User: How does a small helical binder cover a surface where exposed hydrophobic side chains lie among aspartates, which need water or a polar partner? The target is a bacterial nucleotidyltransferase domain-containing protein.

Target: MVESCATKTRTARRWPLIGRRLPPDVSAALKDLKGALSRLYGERLRGVYLYGSYARGDYTADSDVDVLIVLEGPVRPGEEIGRYNDIVSDICLKYDLLISTLPVAEETFQKGPRSFFEPVRREAVLL

Starting minibinder: SEELLQEMMEEARRIAKEEALELNGGKGIKDAKSPEEIIEIQKTYLRPAIRIYNELLAELIAAA

A model of the two together, with the target as the first chain:
């Protein structure tokens, strides 16, 4: 019996939209960012998520690379951006990309303003 | 050299911070009321750095 194409399409639903469609420089930049944030935050880093057009696969050359940084405990966005934005800037310069970031607490990712976070949760890809 | 490129990146960041303060009109992230506003303010520090660094690179290449 021939293997059905339906098996391939079910497995491919997320990765063809994201994995094979990411430009190599975007993929490399996200790996560098994840590594640098992991070194900065250690176990406080709960996850780094790609969302937006690059996660959906409908990006253009002008699209920002949208990243959500999920941290344990209370998060004051200005303090966290102050800790990491030089890292983000250097990666943006190295790869000629604009990486947008938003630091959030785990609770805010799950329970924050639904108009923003519900679409993000639906499309987000854990890096 | 890697050291030269790093120095150019640091200078681009320094100049970009000065431009971002002007662009934000003194508004900081603590004044932001939404996730979208936080994201936009964060990006105002990045866009000038990218532009300035690319200009420095183009000048370096043209001088070679």
């Amino acid at each position: 019996m021939v293997e059905s194409c339906a098996t391939k399409t079910r497995t491919a639903r997320r990765w063809p939209l994201i994995g094979r469609r990411l430009p190599p420089d975007v993929s490399a930049a996200l790996k560098d960012l994840k590594g640098a944030l992991s070194r900065l935050y250690g176990e406080r880093l709960r996850g780094v998520y790609l969302y937006g057009s690059y996660a959906r696969g409908d990006y253009t050359a002008d699209s920002d690379v949208d990243v959500l940084i999920v941290l344990e405990g209370p998060v004051r966005p200005g303090e966290e951006i102050g800790r990491y934005n030089d890292i983000v800037s250097d990666i943006c310069l190295k790869y000629d990309l604009l990486i947008s970031t938003l630091p959030v607490a785990e609770e805010t990712f799950q329970k924050g303003p639904r108009s923003f976070f519900e679409p993000v949760r639906r499309e987000a890809v854990l890096l | 050299s890697e050291e030269l490129l790093q120095e150019m990146m640091e200078e681009a960041r320094r100049i970009a911070k000065e431009e971002a303060l002007e662009l934000n009109g003194g508004k900081g992230i603590k004044d932001a009321k939404s996730p979208e506003e936080i994201i936009e303010i964060q990006k105002t520090y990045l866009r000038p750095a990218i532009r300035i660094y690319n200009e420095l690179l183009a000048e370096l290449i043209a001088a070679a």

Model: The binder's second helix lies across target L93, L98, L102 and F116, while its first helix offers positive charges to target D86 and D90. All structures and binding changes here are computed predictions, not observations.

User: The first step is K30->D, at a binder loop position with no lasting target contact. Does it improve binding?

Model: Yes, an improvement is predicted. D30 hydrogen-bonds to the backbone of target G78. A short carboxylate suits an exposed backbone amide near the start of a helix, which may anchor the loop. The substitution is kept.

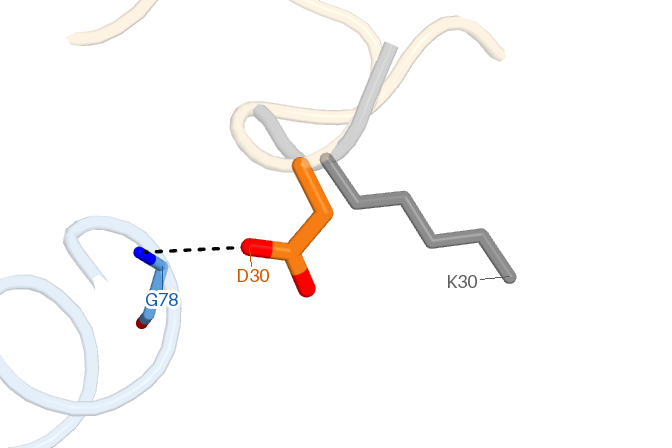
K30->D beside target G78, with the old side chain gray, the new one orange and the target blue. Dashes in these pictures mark polar contacts in a single prediction; some don't hold up in repeat predictions, and the text doesn't count them.

User: Binder L46, in the second helix, rests against target V88, S89, C92 and L98. Is L46->F likely to be harmful?

Model: Yes, it is predicted to be very harmful, and no reliable bound arrangement emerges. The rigid ring is probably too bulky for the space leucine fills. L46 stays.

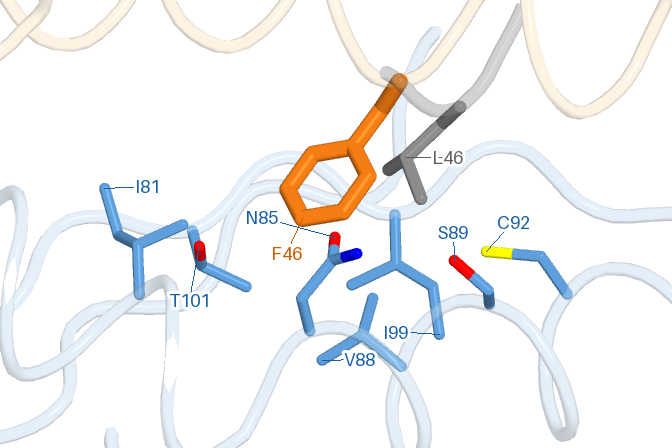
L46->F among target N85, V88, S89 and C92.

User: Binder M9, in the first helix, touches target D90 and L93. Before I order M9->E, does it hurt?

Model: Yes, predicted binding suffers badly, so M9 stays. E9 still reaches target L93 but leaves D90, and binder R13 loses its salt bridge to target D86. An added negative charge probably suits this acidic helix poorly.

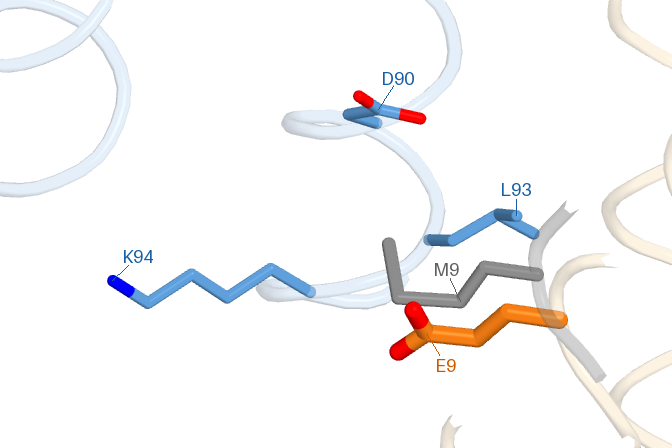
M9->E near target D90, L93 and K94.

User: In the binder's second helix, A49 grazes target S89 and L93, and Y53 leans on L93. What would you expect from A49->L with Y53->E?

Model: Probably much weaker binding, so both are dropped. L49 meets target S89, while E53 hydrogen-bonds to that serine but sits near target D90. Binder M9 loses its contacts. Charge repulsion and loss of the aromatic ring are plausible causes, though this step cannot separate the substitutions.

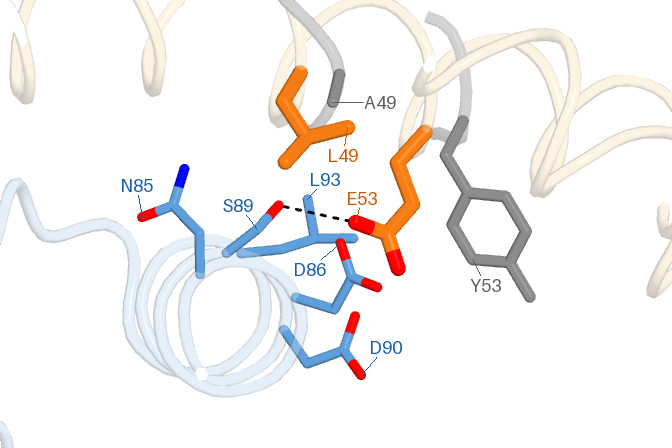
A49->L and Y53->E near target S89, D90 and L93, with the old binder overlaid on the new pose.

User: Binder E36, early in the second helix, touches target F116. Does E36->R leave binding intact?

Model: Yes, essentially untouched in the prediction. R36 makes no persistent target contact, suggesting that the glutamate's contact contributes little. With no gain, E36 stays.

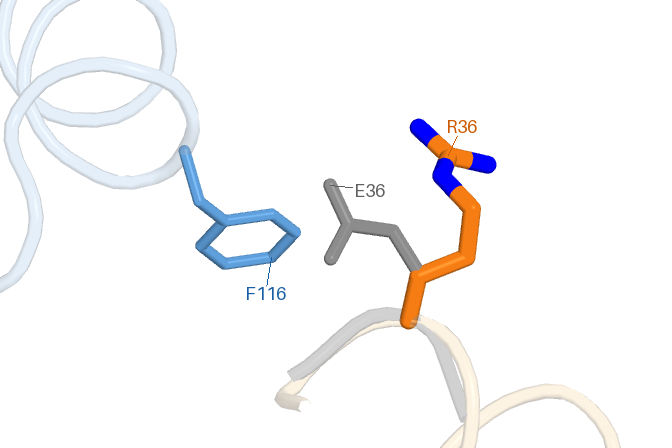
E36->R beside target F116.

User: Does E36->S, shortening that same neighbor of target F116, improve binding?

Model: No, modelled binding is neither better nor worse, and it is not adopted. S36 only brushes target F116. Neither size nor charge seems to matter much here.

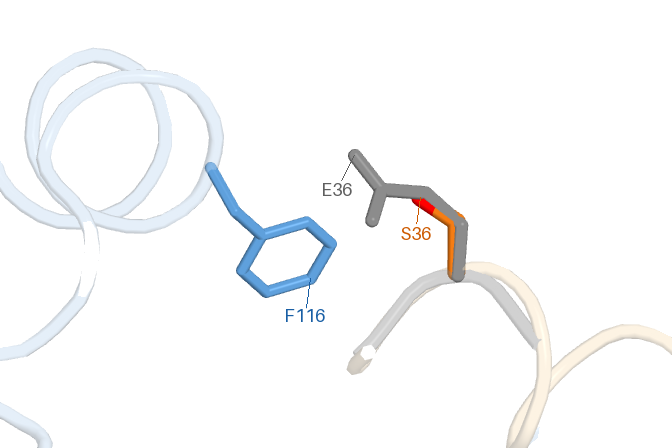
E36->S beside target F116.

User: In the second helix, binder I38 touches target P77 and L102, and binder N54 hydrogen-bonds to target D96. Is I38->E with N54->Y likely to be harmful?

Model: Yes, very harmful by prediction, with no dependable placement of the binder. Glutamate would bring charge into a hydrophobic patch, and tyrosine might disrupt the hydrogen bond. Either could be responsible, and neither is kept.

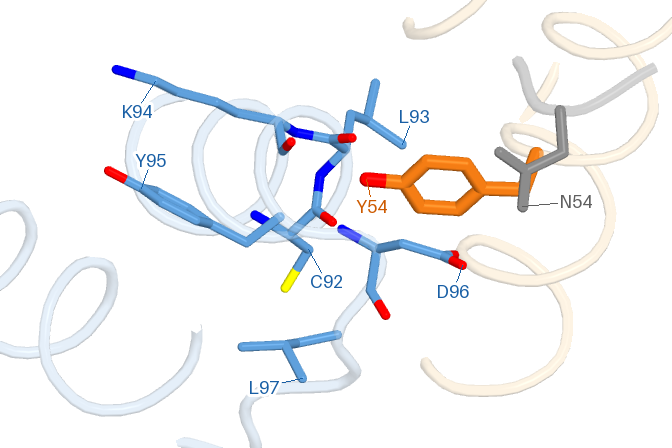
N54->Y near target L93, D96 and L97, with the variant overlaid on the earlier pose.

User: Before I order I38->M alone, at that contact with target P77 and L102, does it hurt?

Model: Yes, computed binding suffers. M38 keeps both neighbors and adds target I81, but binder I39 loses target L102 and binder Q42 loses I81. Branched, less flexible isoleucine may support the surrounding fit better, and it stays.

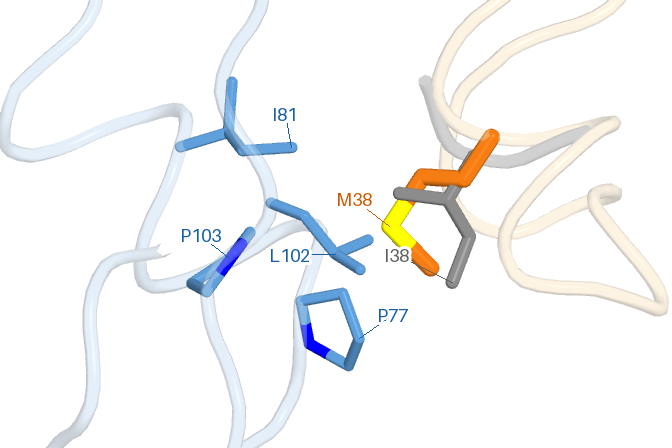
I38->M among target P77, I81, L102 and P103.

User: What would you expect from E36->Q with A49->P? Binder E36 touches target F116, and A49 skims target S89 and L93.

Model: Binding is expected to weaken greatly, so both are dropped. Q36 grazes target F116, and P49 grazes target S89. Proline is the likelier cause, since it interrupts a helix's backbone hydrogen bonding and position 36 tolerates other changes, but it is not tested alone.

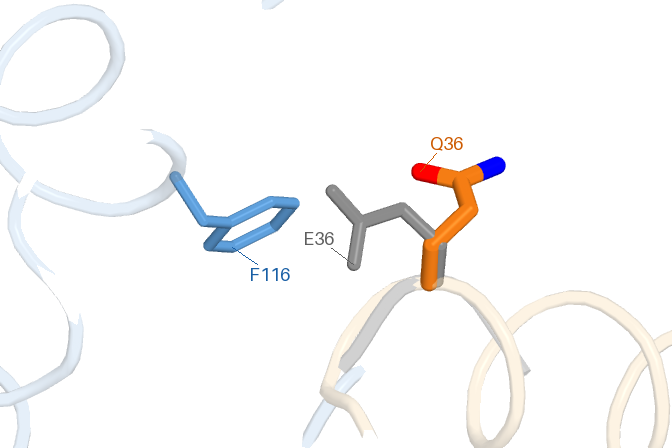
E36->Q beside target F116.

User: Binder L56, late in the second helix, has no regular target contact. Does L56->K leave binding intact?

Model: Yes, and it improves predicted binding. K56 also stays clear of the target. Elsewhere, binder K17 gains a salt bridge to target D90, R13 reaches target L93, and M9 loses its contacts. No direct contact explains the gain, though extra positive charge may suit this acidic site. K56 joins D30 in the best design so far.

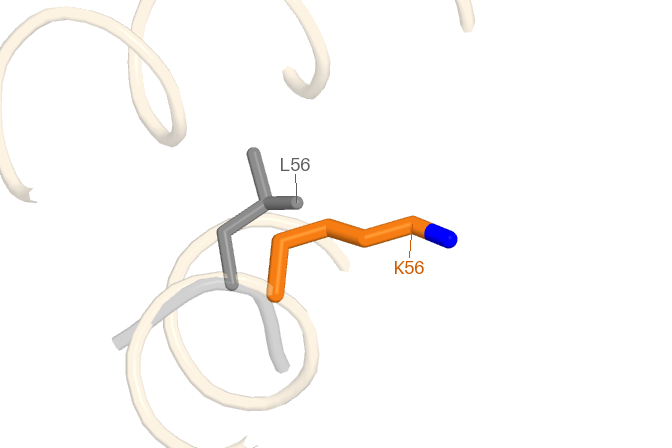
L56->K, with no target residue near enough to draw.

User: Binder L46 now touches target S89, C92 and L98, and Y53 touches target L93. Does L46->W with Y53->W improve binding?

Model: No, a large regression is predicted, and the binder cannot be placed reliably. Crowding at position 46 would agree with the phenylalanine result, although W53 may contribute. Neither is kept.

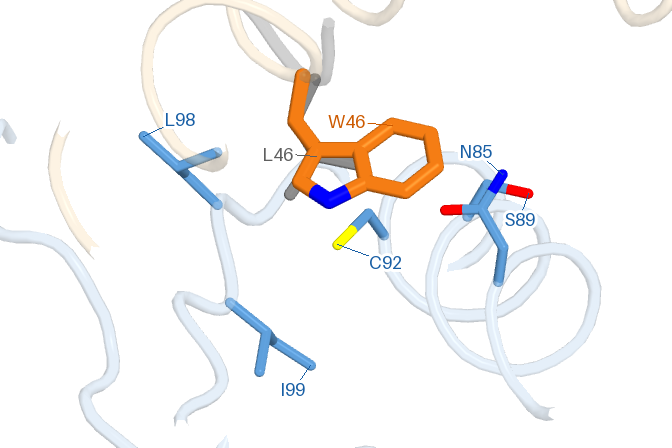
L46->W among target N85, S89, C92 and L98.

User: Is N54->K, replacing the binder's hydrogen-bond partner for target D96, likely to be harmful?

Model: Yes, it is predicted to be very harmful, so N54 stays. K54 forms a salt bridge with target D96, but binder K17 loses its bridges to target D86 and D90, while R13 trades target L93 for D86. The new charge pair may come at the cost of shifting the first helix.

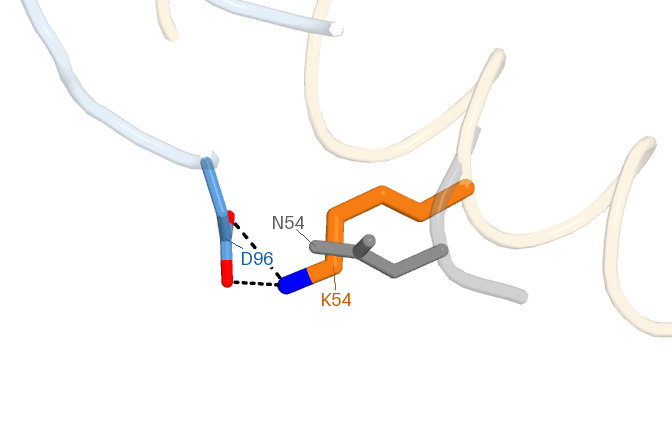
N54->K beside target D96.

User: Binder Q42, in the second helix, touches target I81 and hydrogen-bonds to the backbone and side chain of target T101. Before I order Q42->L, does it hurt?

Model: Yes, predicted binding suffers severely, with no trustworthy complex. Leucine cannot replace the amide's hydrogen bonds and would probably leave polar groups on the target strand covered but unpaired. Q42 stays.

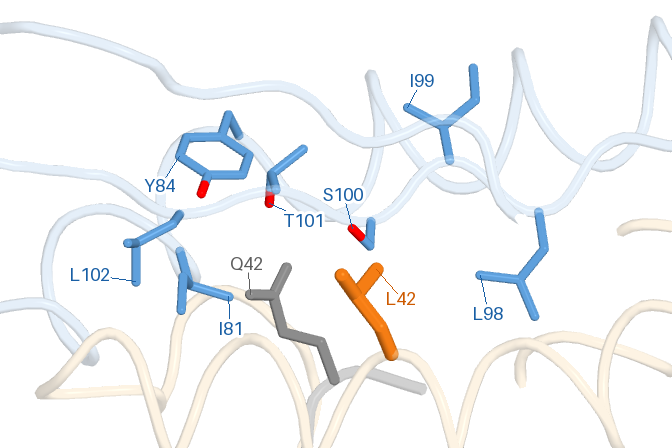
Q42->L near target I81, S100 and T101, with the variant overlaid on the earlier pose.

User: Binder R13, in the first helix, touches target L93, and I50, in the second, touches target C92, L93 and L98. What would you expect from R13->K with I50->M?

Model: Stronger binding is expected. K13 forms salt bridges with target D86 and D90 as binder K17 gives them up. M50 keeps isoleucine's neighbors and extends to target D96 and L97. Binder M9 regains its contacts, though binder E10 now sits near the similarly charged target D90. Charge pairing, methionine's reach or both may explain the gain. Both substitutions enter the best design so far.

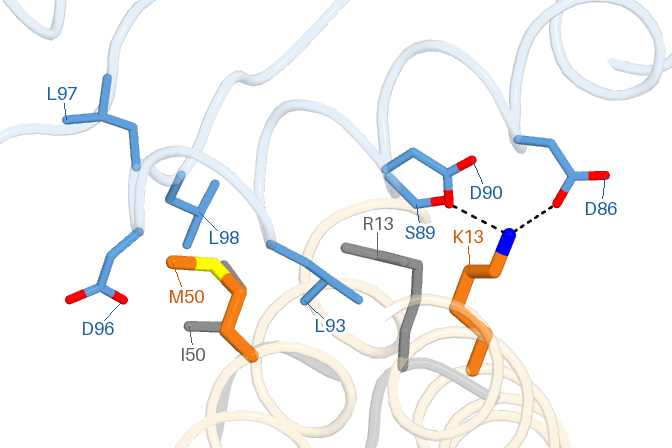
R13->K and I50->M near target D86, D90, L93, D96 and L98.

User: Binder N54 still hydrogen-bonds to target D96. On this background, does N54->K leave binding intact?

Model: Yes, predicted binding is essentially untouched, and N54 stays. The salt bridge to target D96 forms again, this time without disturbing other contacts. The earlier penalty therefore seems to depend on the surrounding sequence, and the bridge brings no net gain in either setting.

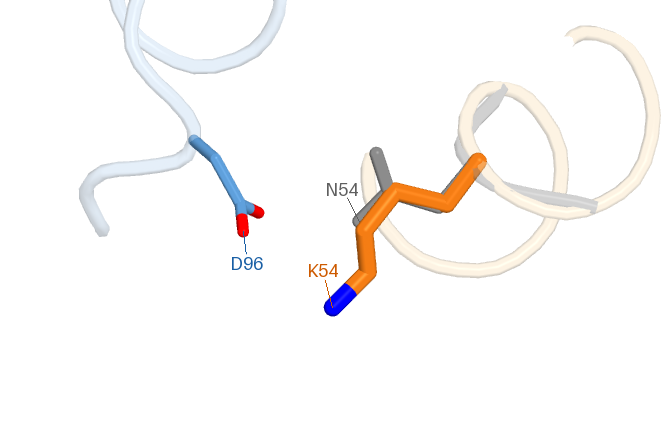
N54->K beside target D96.

User: Binder A49 now only brushes target L93. Does A49->L alone improve binding?

Model: No, computed binding is neither better nor worse, so A49 stays. L49 settles against target S89 and L93, but binder Y45 loses S89, perhaps an even trade. This points toward Y53->E as the trouble in the earlier pair, although the background differs.

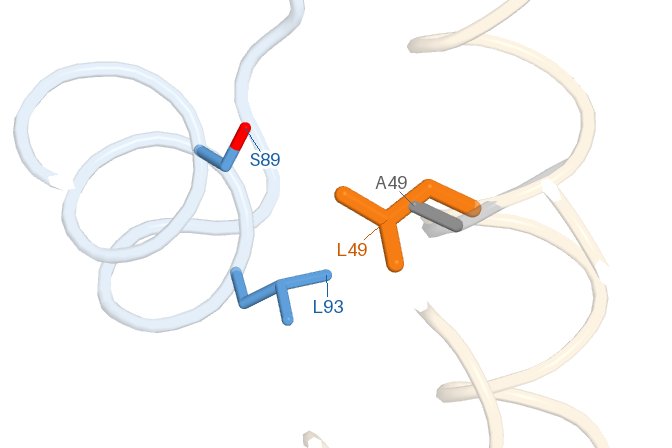
A49->L beside target S89 and L93.

User: Binder Q6, in the first helix, lightly touches target D90. Is Q6->R likely to be harmful?

Model: No, it is predicted to be neutral and is not adopted. R6 forms a salt bridge with target D90, but binder K13 already pairs with that aspartate, so another partner may add little.

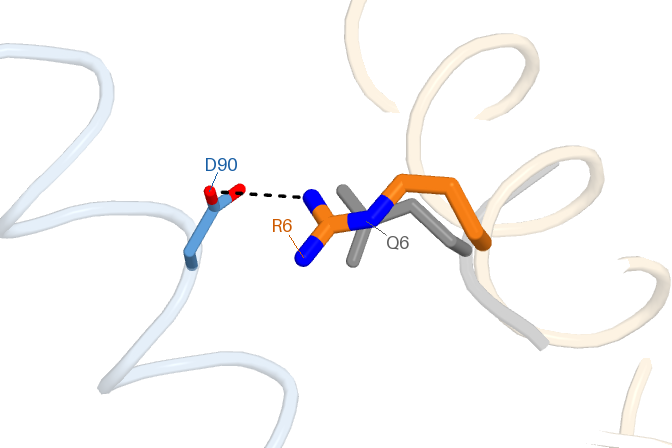
Q6->R beside target D90.

User: Binder P35, at the start of the second helix, lies against target L102 and F116, while Q42 touches target I81 and hydrogen-bonds to T101. Before I order P35->V with Q42->F, does the pair hurt?

Model: Yes, predicted binding suffers greatly, and no convincing bound arrangement appears. Losing glutamine's hydrogen bonds would fit the leucine result, but valine's share is unknown. Neither is kept.

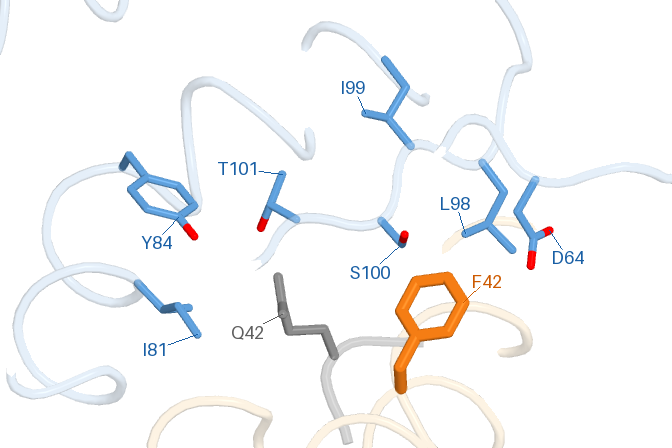
Q42->F near target I81, Y84 and T101, with the variant overlaid on the earlier pose.

User: Which design is best overall?

Model: The one carrying R13->K, K30->D, I50->M and L56->K. It is predicted to bind far better than the start, with a confidently modelled interface.

Final design: SEELLQEMMEEAKRIAKEEALELNGGKGIDDAKSPEEIIEIQKTYLRPAMRIYNEKLAELIAAA

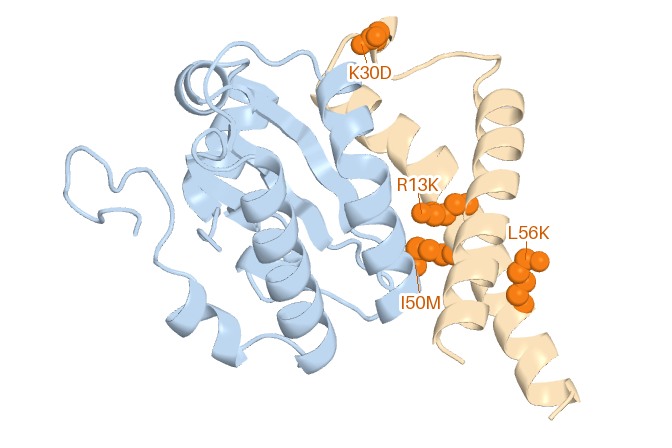
The final complex, with the target pale blue, the binder pale orange and the changed side chains as orange spheres.

User: What does this target want from a binder?

Model: The predictions favor a second helix with closely fitted hydrophobic side chains: I38 against target P77 and L102, L46 against target S89 and C92, and M50 and Y53 around target L93, with P35 and I39 covering target L102 and F116. Among these sit two amides, Q42 for target T101 and N54 for target D96.

They also favor binder D30 for the backbone of target G78, uncharged M9 and positive K13 facing the target's acidic helix, and lysine at binder position 56, outside the contact surface. The benefit of K13 and M50 is shown only as a pair. Binder position 36 is permissive, and position 49 accepts leucine.

The predictions argue against aromatic bulk at binder position 46, hydrophobic replacements for Q42, added acids facing target D90 and, probably, proline in the middle of the helix. Extra salt bridges do not by themselves ensure better predicted binding, so each is worth judging by what happens across the whole interface.